# Designing a minibinder against a site-specific integrase from *Ralstonia solanacearum*

The target is a site-specific integrase from *Ralstonia solanacearum*, possibly just one domain of it.

Target: MNKFLDGEIVLCTHDDGESELKAGQPSFFIETGNDATVFEEPTLFLDQEFASAGATPSRHTWAAAGQALKTWFQYLQAIEKDWSAATAQDRIDYRDAYLNAISPRTGQAYEASTVAARMSVIRAFYVYARASDWYHGDVGLTRSAEVLHS

Starting binder: EIEIASNENGKDTLYYKDDDGNTKDLIHEGILDVERSLTVKDGTRTYVFRFTLTDKDGNERVVMEEEVTLPPGESSTSKELIVELAERILAQQ

Predicted starting complex, target first:
């Protein structure tokens, strides 16, 4: 059984003071029918990139990044691909799927800027995952890291 | 039938699809969203669900906040629990 492929990706938020995570900080779980386990890689990424950065982290920024990754993982589940096997074509196909989709919340197409921001979060996650030795593929990281300073 | 989709604001939006596939609000007043938190201890899952309704002016209010504890081995999912709780909210309308 592959928990990623067979489980539901759940993004949870924390109340103020209930854990070592900051209030509003997202955590990922993988739910199966009778269990839920922490999905550590994206949880650690969000903790490292947003909560620890400290400049002007906001609850909205964390939630937006969490939703970008959640929709990405849901996409990969729909094509029956483990997150660690994702390719550059998968990220392009994700972009195209969302550019052609209607938001169920607004009843309108997703804005291109929203999709682009999500693509950027996905890329950042895989940069972090590769640096952490969790991921050995390429989702479109070939533009030099020296060019992307901040 | 109640559907759930990840939304732009980091919550999940609850909505209804009619037979033609058109998305409809569950509640006439506005958009119903849900947040969940989860604590897992010794196989016991404790969820807290917070449902918010956003009216057309953008005003939010909490319409339900519910804690649900699932003992080890219970096969219910948070998605199933959310649907059940949403049905309770609708029954109050």
């Amino acid at each position: 059984m592959n928990k990623f492929l067979d489980g539901e990706i759940v993004l949870c938020t924390h109340d103020d003071g209930e854990s070592e995570l900051k209030a509003g900080q997202p955590s990922f779980f993988i739910e199966t029918g009778n269990d839920a386990t922490v999905f550590e890689e994206p949880t650690l990424f969000l903790d490292q990139e947003f909560a620890s950065a400290g400049a002007t982290p906001s609850r909205h920024t964390w939630a937006a990044a969490g939703q970008a990754l959640k929709t990405w993982f849901q996409y990969l589940q729909a094509i029956e691909k483990d997150w660690s096997a994702a390719t550059a074509q998968d990220r392009i196909d994700y972009r195209d799927a969302y550019l052609n989709a209607i938001s169920p919340r607004t009843g309108q197409a997703y804005e291109a800027s929203t999709v682009a921001a999500r693509m950027s979060v996905i890329r950042a996650f895989y940069v972090y995952a590769r640096a952490s030795d969790w991921y050995h593929g390429d989702v479109g990281l070939t533009r030099s890291a020296e060019v992307l300073h901040s | 039938e109640i559907e759930i989709a990840s939304n732009e604001n980091g919550k999940d939006t609850l909505y209804y699809k009619d037979d033609d596939g058109n998305t409809k609000d569950l509640i006439h007043e506005g958009i119903l969203d849900v947040e969940r938190s989860l604590t897992v201890k010794d196989g016991t899952r404790t969820y807290v669900f917070r449902f918010t309704l956003t009216d057309k002016d953008g005003n939010e209010r909490v319409v339900m906040e519910e804690e649900v504890t699932l003992p080890p081995g219970e096969s219910s999912t948070s998605k199933e629990l959310i649907v059940e709780l949403a049905e309770r909210i609708l029954a109050q309308q």

Every binding effect described here is a computational prediction, made on modelled structures; nothing was measured.

## p.Ala5Arg/p.Gly10Thr/p.Tyr47Gln

In the starting binder, strand residue Ala5 lies against the target's Pro104, and Gly10 only skims the target's Ala63 and Gln67. On another strand, Tyr47 hydrogen-bonds to the target's Glu31 and packs against it. With all three substitutions, is binding tighter, looser or the same?

Much looser, by prediction, so the starting binder remains the running best. The model gives no trustworthy placement for this variant, so its new contacts are unknown. One plausible factor is the loss of Tyr47's aromatic ring beside Glu31, but the three substitutions can't be separated.

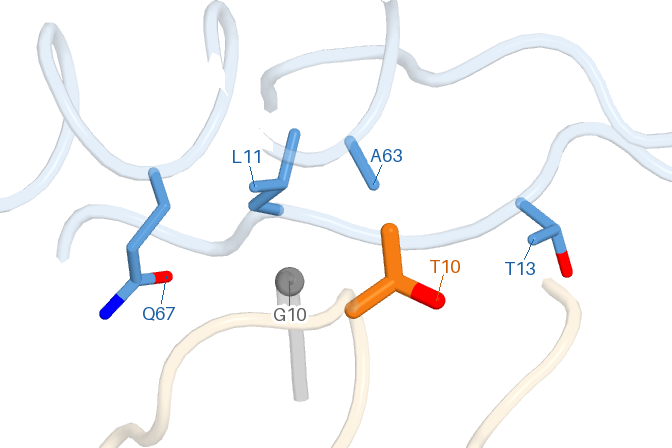
Close-up of p.Gly10Thr, with the old side chain in gray, the new one in orange and the target's Leu11, Thr13, Ala63 and Gln67 in blue. These views use one predicted model apiece and draw its polar contacts as dashes; a bond that most other predictions lack is treated as absent in the text.

## p.Thr23Gln/p.Asp33Asn/p.Val40Pro

Three strand positions change in the starting binder. Thr23 packs on the target's Pro104, Asp33 forms a salt bridge with its Arg105, and Val40 sits loosely near its Phe29 and Ala36. Is this a favourable change for binding the target?

No, it is predicted to be strongly unfavourable, and the variant is dropped. Again the modelled pose is too uncertain to read contacts from. Asparagine has no charge to offer Arg105, and proline often disrupts strands; either could contribute.

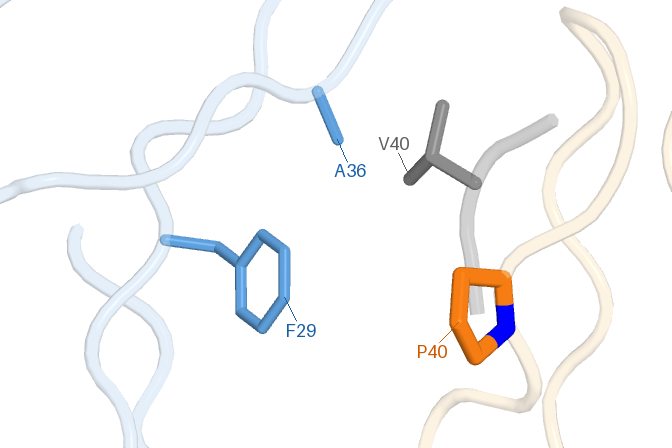
Close-up of p.Val40Pro, laid onto the earlier design's pose, near the target's Phe29 and Ala36.

## p.Ser75Glu/p.Lys79Ser

Ser75, in a loop of the starting binder, comes close to the target's Gly33 and Asn34 without a firm contact. Lys79, on the helix that follows, packs on the target's Glu8. Suppose both were substituted: what would happen to binding?

It would likely improve, and this variant becomes the running best. In the model, Glu75 packs on Asn34 and hydrogen-bonds to it, while Ser79 hydrogen-bonds to the target's Glu8. A longer, polar side chain at 75 probably suits polar Asn34, though the pair was only tried together.

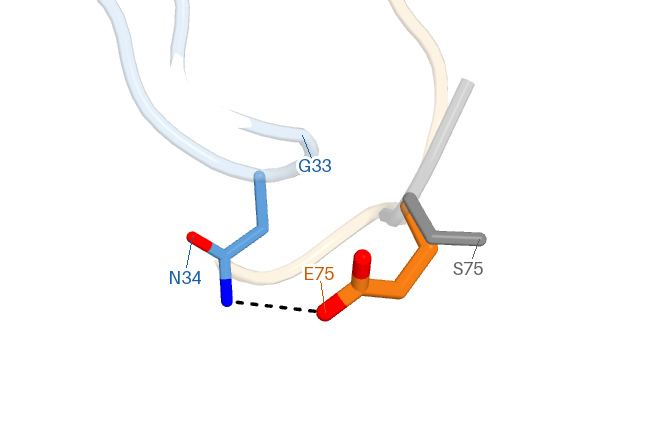
Close-up of p.Ser75Glu beside the target's Gly33 and Asn34.

## p.Asp33Trp/p.Arg45Val

In the running best, Asp33 still pairs with the target's Arg105. Arg45, on the neighbouring strand, packs along the target's Asn34, Asp35 and Ala36. Does replacing both make the binder stickier to the target?

No, far less sticky, according to the prediction, and the running best stands. No reliable pose emerges, so the new contacts can't be described. Both substitutions remove a charge that sits near an opposite one on the target, which may be the trouble.

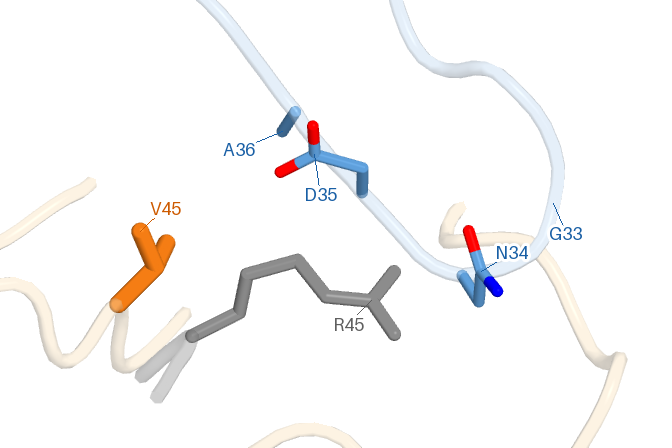
Close-up of p.Arg45Val, laid onto the earlier design's pose, near the target's Gly33, Asn34, Asp35 and Ala36.

## p.Glu8Gln/p.Arg45Tyr/p.Ser79Lys

The binder's Glu8, in a loop, lies loosely near the target's Tyr110 and Arg118. Arg45 packs on Asn34, Asp35 and Ala36, and Ser79 hydrogen-bonds to the target's own Glu8. Do these substitutions raise, lower or preserve binding?

They lower it sharply, the prediction says, and are not kept. Tyr45 finds no lasting contact, Gln8 has only loose neighbours, and Lys79 packs on the target's Glu8. Nearby, Glu75 loses its contacts with Asn34. Losing Arg45's positive charge beside Asp35 may matter, but no single substitution can be blamed.

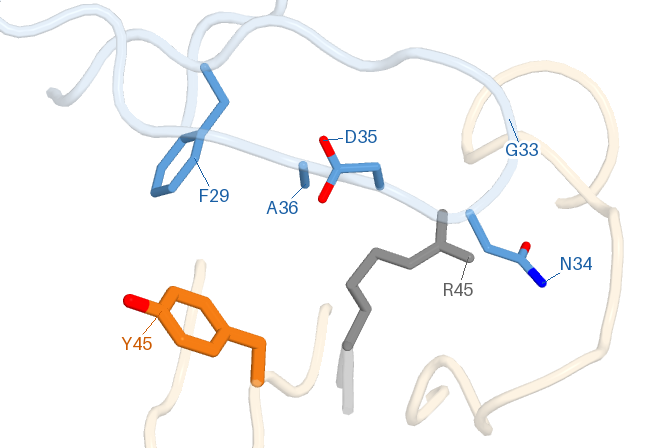
Close-up of p.Arg45Tyr near the target's Phe29, Gly33, Asn34, Asp35 and Ala36.

## p.Val40Ile/p.Leu90Lys

Val40 in the running best packs on the target's Phe29. Leu90, far along the helix, has no steady contact with the target. Weaker or stronger: the binder with both substitutions?

Stronger, by prediction, and this variant is the new running best. Ile40 reaches both Phe29 and Ala36, although Arg45 gives up its own packing on Ala36. Lys90 still touches nothing on the target. A slightly larger nonpolar side chain plausibly suits this nonpolar patch, but Lys90's share is unknown.

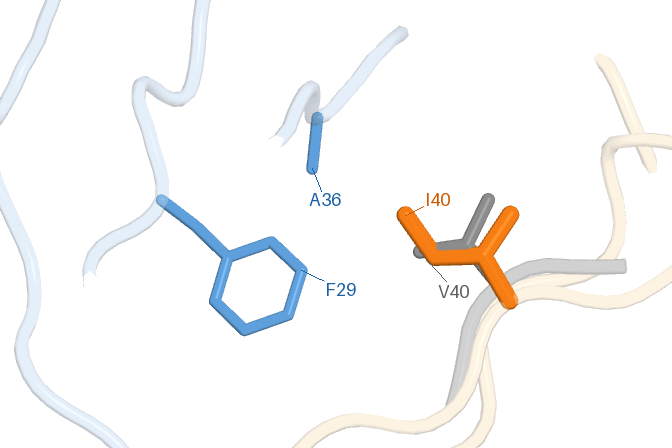
Close-up of p.Val40Ile beside the target's Phe29 and Ala36.

## p.Ser37Pro/p.Glu74Asp

Ser37, on a strand, is loosely placed near the target's Cys12 and Thr13. Glu74, in a loop, is similarly loose near Gly33 and Asn34. Is the result tighter, looser or the same?

Much looser, the model predicts, so the running best is unchanged. Pro37 and Asp74 keep the same loose neighbours, but backbone hydrogen bonds vanish from Arg36 to the target's Thr13 and from Ser76 to its Gly33. Arg36 gains a salt bridge with the target's Glu8. Proline lacks a backbone N–H and may disturb the strand's pairing.

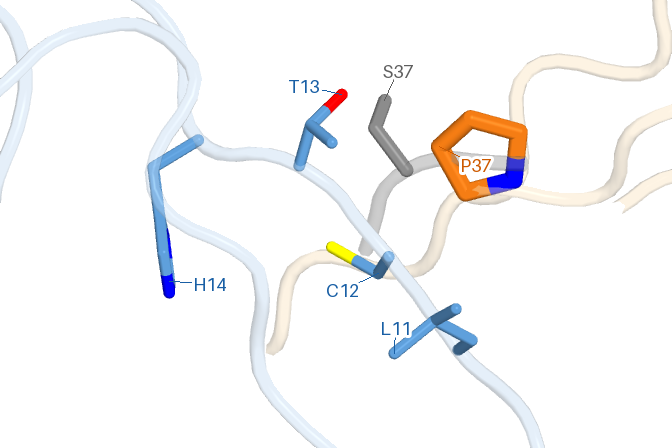
Close-up of p.Ser37Pro near the target's Leu11, Cys12, Thr13 and His14.

## p.Thr39Val/p.Glu67Lys/p.Pro71Glu

None of these three residues holds a steady contact with the target in the running best: Thr39 is on an interface strand, Glu67 on another strand and Pro71 in a loop. Would substituting them be favourable for binding?

Yes, predicted favourable, and the variant takes over as the running best. Val39 now lies loosely near the target's Glu18 and Ser19; Lys67 and Glu71 remain without contacts. Elsewhere, Ser37 gains a hydrogen bond to Glu18 and Arg45 one to the backbone of Asn34, while Thr23 and Leu38 lose some packing. The contacts don't show which substitution helps.

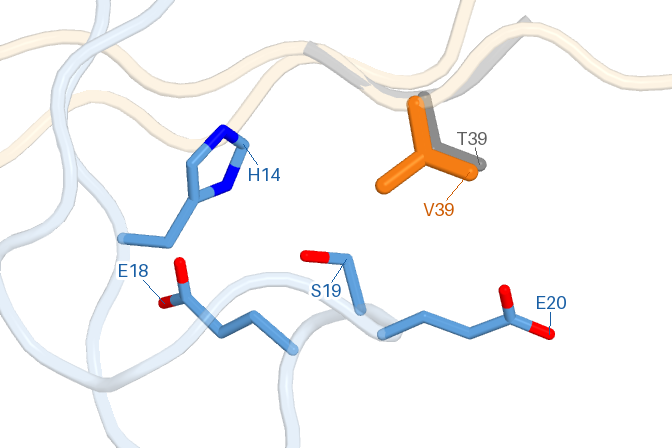
Close-up of p.Thr39Val near the target's His14, Glu18, Ser19 and Glu20.

## p.Glu8Leu/p.Leu38Arg

The binder's Glu8 hydrogen-bonds to the target's Ser103, and strand residue Leu38 packs on its Phe29. Suppose both were replaced: what would happen to binding?

It would probably weaken a great deal, so the variant is set aside. Leu8 has only loose neighbours. Arg38 packs on Cys12 and Phe29 and forms backbone hydrogen bonds with Thr13 and Asp15, yet Ile40 loses Ala36 and Arg45 loses its packing on Asn34. Leucine can't replace Glu8's side-chain hydrogen bond, which may count here, though Arg38 could equally be at fault.

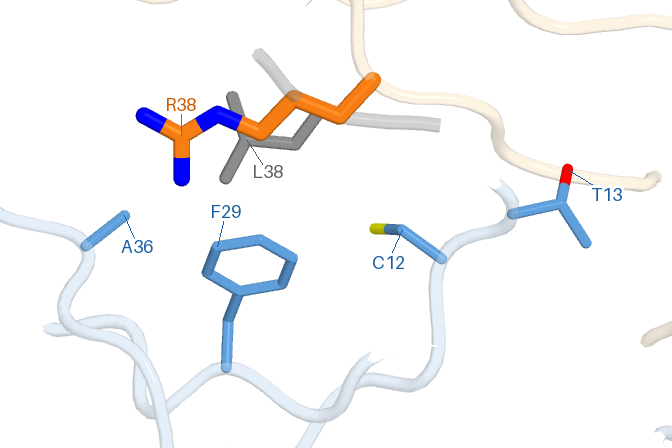
Close-up of p.Leu38Arg near the target's Cys12, Thr13, Phe29 and Ala36.

## p.Leu38Tyr/p.Arg45Tyr

Leu38 again starts out packed on the target's Phe29. Arg45 packs on Asn34, Asp35 and Ala36 and hydrogen-bonds to Asn34's backbone. Do two tyrosines make the binder stickier?

No, much less sticky, by prediction; the running best holds. Tyr38 actually gains contacts, packing on Cys12, Thr13, His14, Ser27 and Phe29, and Tyr45 packs on Phe29. But Arg45's contacts disappear, along with a salt bridge between Arg50 and the target's Asp15. The lost positive charge at 45 may outweigh the added aromatic surface.

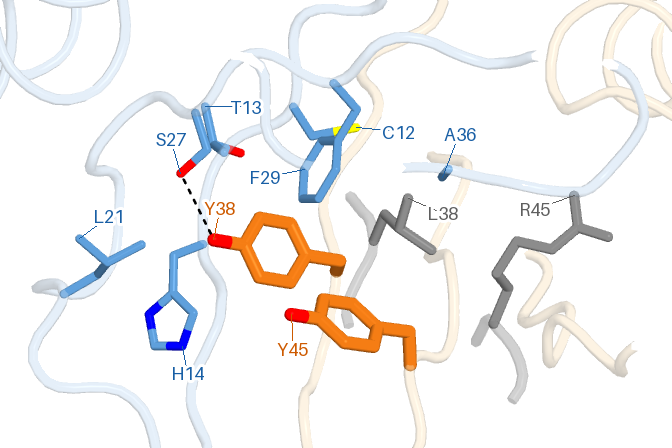
Close-up of p.Leu38Tyr/p.Arg45Tyr near the target's Cys12, Thr13, His14, Leu21, Ser27, Phe29 and Ala36.

## p.Ala5Leu/p.Ser6Leu/p.Ser79Arg

On the first strand, Ala5 packs on the target's Pro104, and Ser6 hydrogen-bonds to Lys70 and Gln74. Helix residue Ser79 hydrogen-bonds to the target's Glu8. Is binding raised, lowered or preserved?

Roughly preserved, the prediction suggests, and the running best is kept. Leu5 and Leu6 have no steady contacts, and neighbouring Asn7 loses its backbone hydrogen bond to Gln67. Arg79, however, forms a salt bridge with the target's Glu8. That attraction between opposite charges may offset the losses.

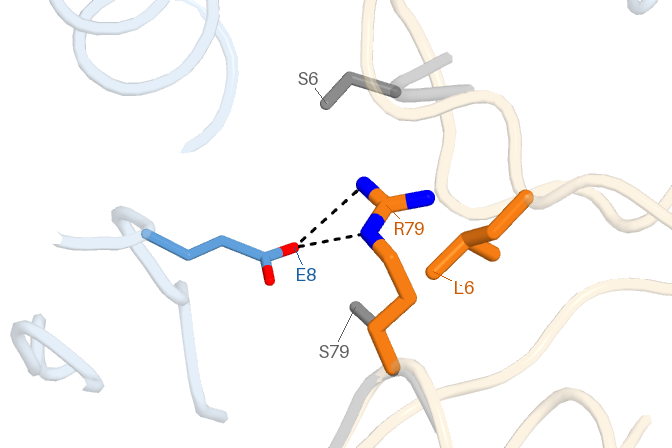
Close-up of p.Ser6Leu/p.Ser79Arg, the old binder laid onto the new pose, with the target's Glu8.

## p.Tyr15Leu/p.Lys17Gln

Tyr15 packs on the target's Pro104 from the second strand; Lys17, on the same strand, has no steady contact. Weaker or stronger with both substituted?

Neither, by prediction: about the same, so the variant isn't adopted. Leu15 packs on Pro104 and Arg105, and Gln17 stays without contacts. Leucine is probably nonpolar enough to cover the proline without an aromatic ring.

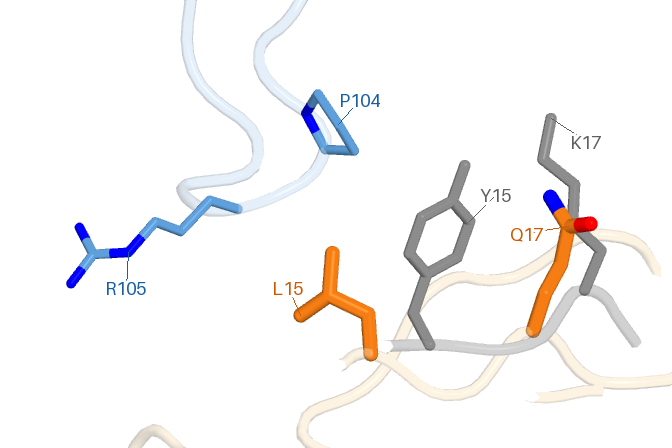
Close-up of p.Tyr15Leu/p.Lys17Gln near the target's Pro104 and Arg105.

## p.Thr23Ile/p.Arg36Tyr/p.Glu74Gly

Thr23 sits loosely near the target's Pro104, and Glu74 near its Gly33 and Asn34. Arg36 packs on Val10, with its positive charge close to that of the target's Lys70. Tighter, looser or the same?

About the same, as predicted, and the running best stays. Ile23 packs on Pro104, Tyr36 packs on Val10 and Cys12, and Gly74 is as loose as before. Ser37, Arg45 and Arg50 each lose a polar contact. Relief from the like charge near Lys70 may balance those losses.

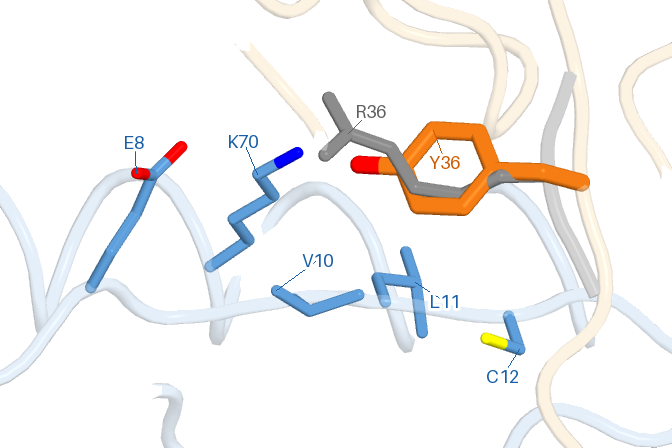
Close-up of p.Arg36Tyr near the target's Glu8, Val10, Leu11, Cys12 and Lys70.

## p.Arg36Lys/p.Glu75Asp

Arg36 is as before, on Val10 and near Lys70. Glu75 packs on the target's Asn34 and hydrogen-bonds to it. Is this pair favourable for binding?

Neutral, the prediction says, so nothing is carried forward. Lys36 packs on Val10 and Cys12 and keeps the like charge near Lys70. Asp75 is only loosely near Gly33 and Asn34, perhaps because its side chain is shorter.

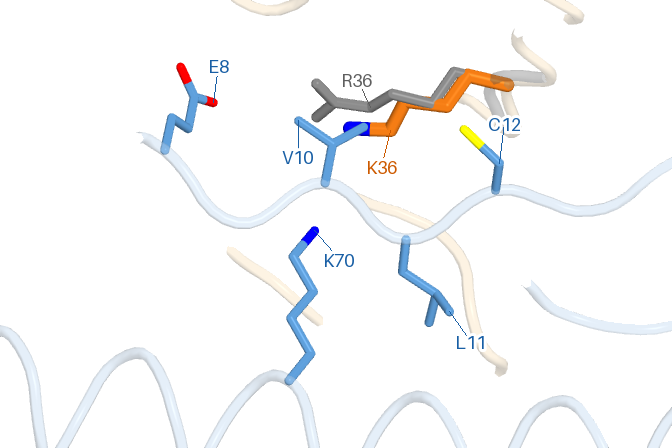
Close-up of p.Arg36Lys near the target's Glu8, Val10, Leu11, Cys12 and Lys70.

## p.Arg36Leu/p.Arg50Asn

Arg36 is unchanged in the running best, and Arg50, on the next strand, forms a salt bridge with the target's Asp15. Suppose both lost their charge: what would happen to binding?

Probably little change, so the running best survives. Leu36 packs on Val10 and Cys12, while Asn50 makes no steady contact. Removing the like charge near Lys70 may compensate for the lost salt bridge.

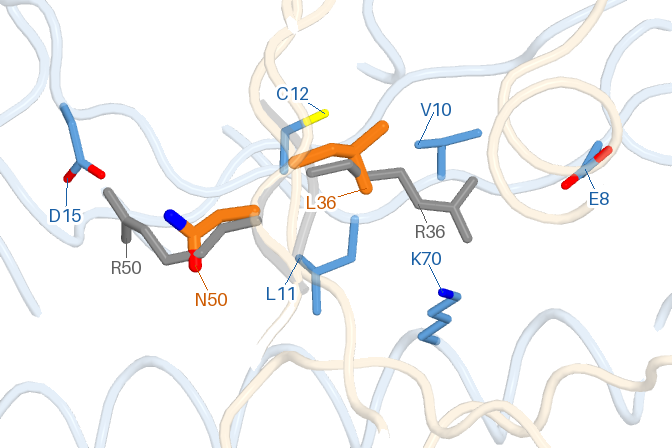
Close-up of p.Arg36Leu/p.Arg50Asn near the target's Glu8, Val10, Leu11, Cys12, Asp15 and Lys70.

## The overall best design

The best design carries p.Val40Ile, p.Thr39Val, p.Glu67Lys, p.Pro71Glu, p.Ser75Glu, p.Lys79Ser and p.Leu90Lys. It is predicted to bind far better than the starting binder.

Final binder: EIEIASNENGKDTLYYKDDDGNTKDLIHEGILDVERSLVIKDGTRTYVFRFTLTDKDGNERVVMEEKVTLEPGEESTSSELIVELAERIKAQQ

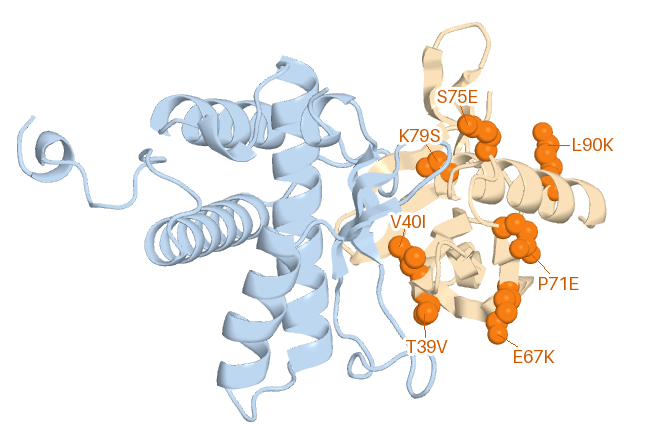
The whole final complex, with the target in pale blue, the binder in pale orange and the side chains that differ from the start shown as orange spheres.

## What this target wants from a binder

The predictions favor keeping Arg45, a positive side chain beside the target's Asn34, Asp35 and Ala36. Valine and tyrosine there both appear only in much weaker variants, though always with other substitutions. Asp33, paired with Arg105, shows the same pattern, as does the binder's Glu8, near Ser103 and Arg118. Each seems to call for its acidic side chain.

Around the target's Phe29 and Ala36, the favored side chains are nonpolar: leucine at 38 and isoleucine at 40. Extra contacts from arginine or tyrosine at 38 didn't rescue their variants. Tyr47, beside Glu31, is also worth keeping, on thinner evidence. At 75, glutamate can engage Asn34, but aspartate scarcely changes the prediction.

Other places look forgiving. Position 36 accepts arginine, lysine, tyrosine or leucine, so charge there seems optional, and position 15 needs only something nonpolar against Pro104. At 79, serine and arginine can both engage the target's Glu8.

The main things to avoid are removing charges that face opposite charges at 33 and 45, and placing proline in the interface strand at 37 or 40. Arg50 is a caution against making that a universal rule: its salt bridge was lost without a predicted penalty, at least alongside a change at 36. Since most substitutions were tried in groups, these are leanings, best tested one at a time.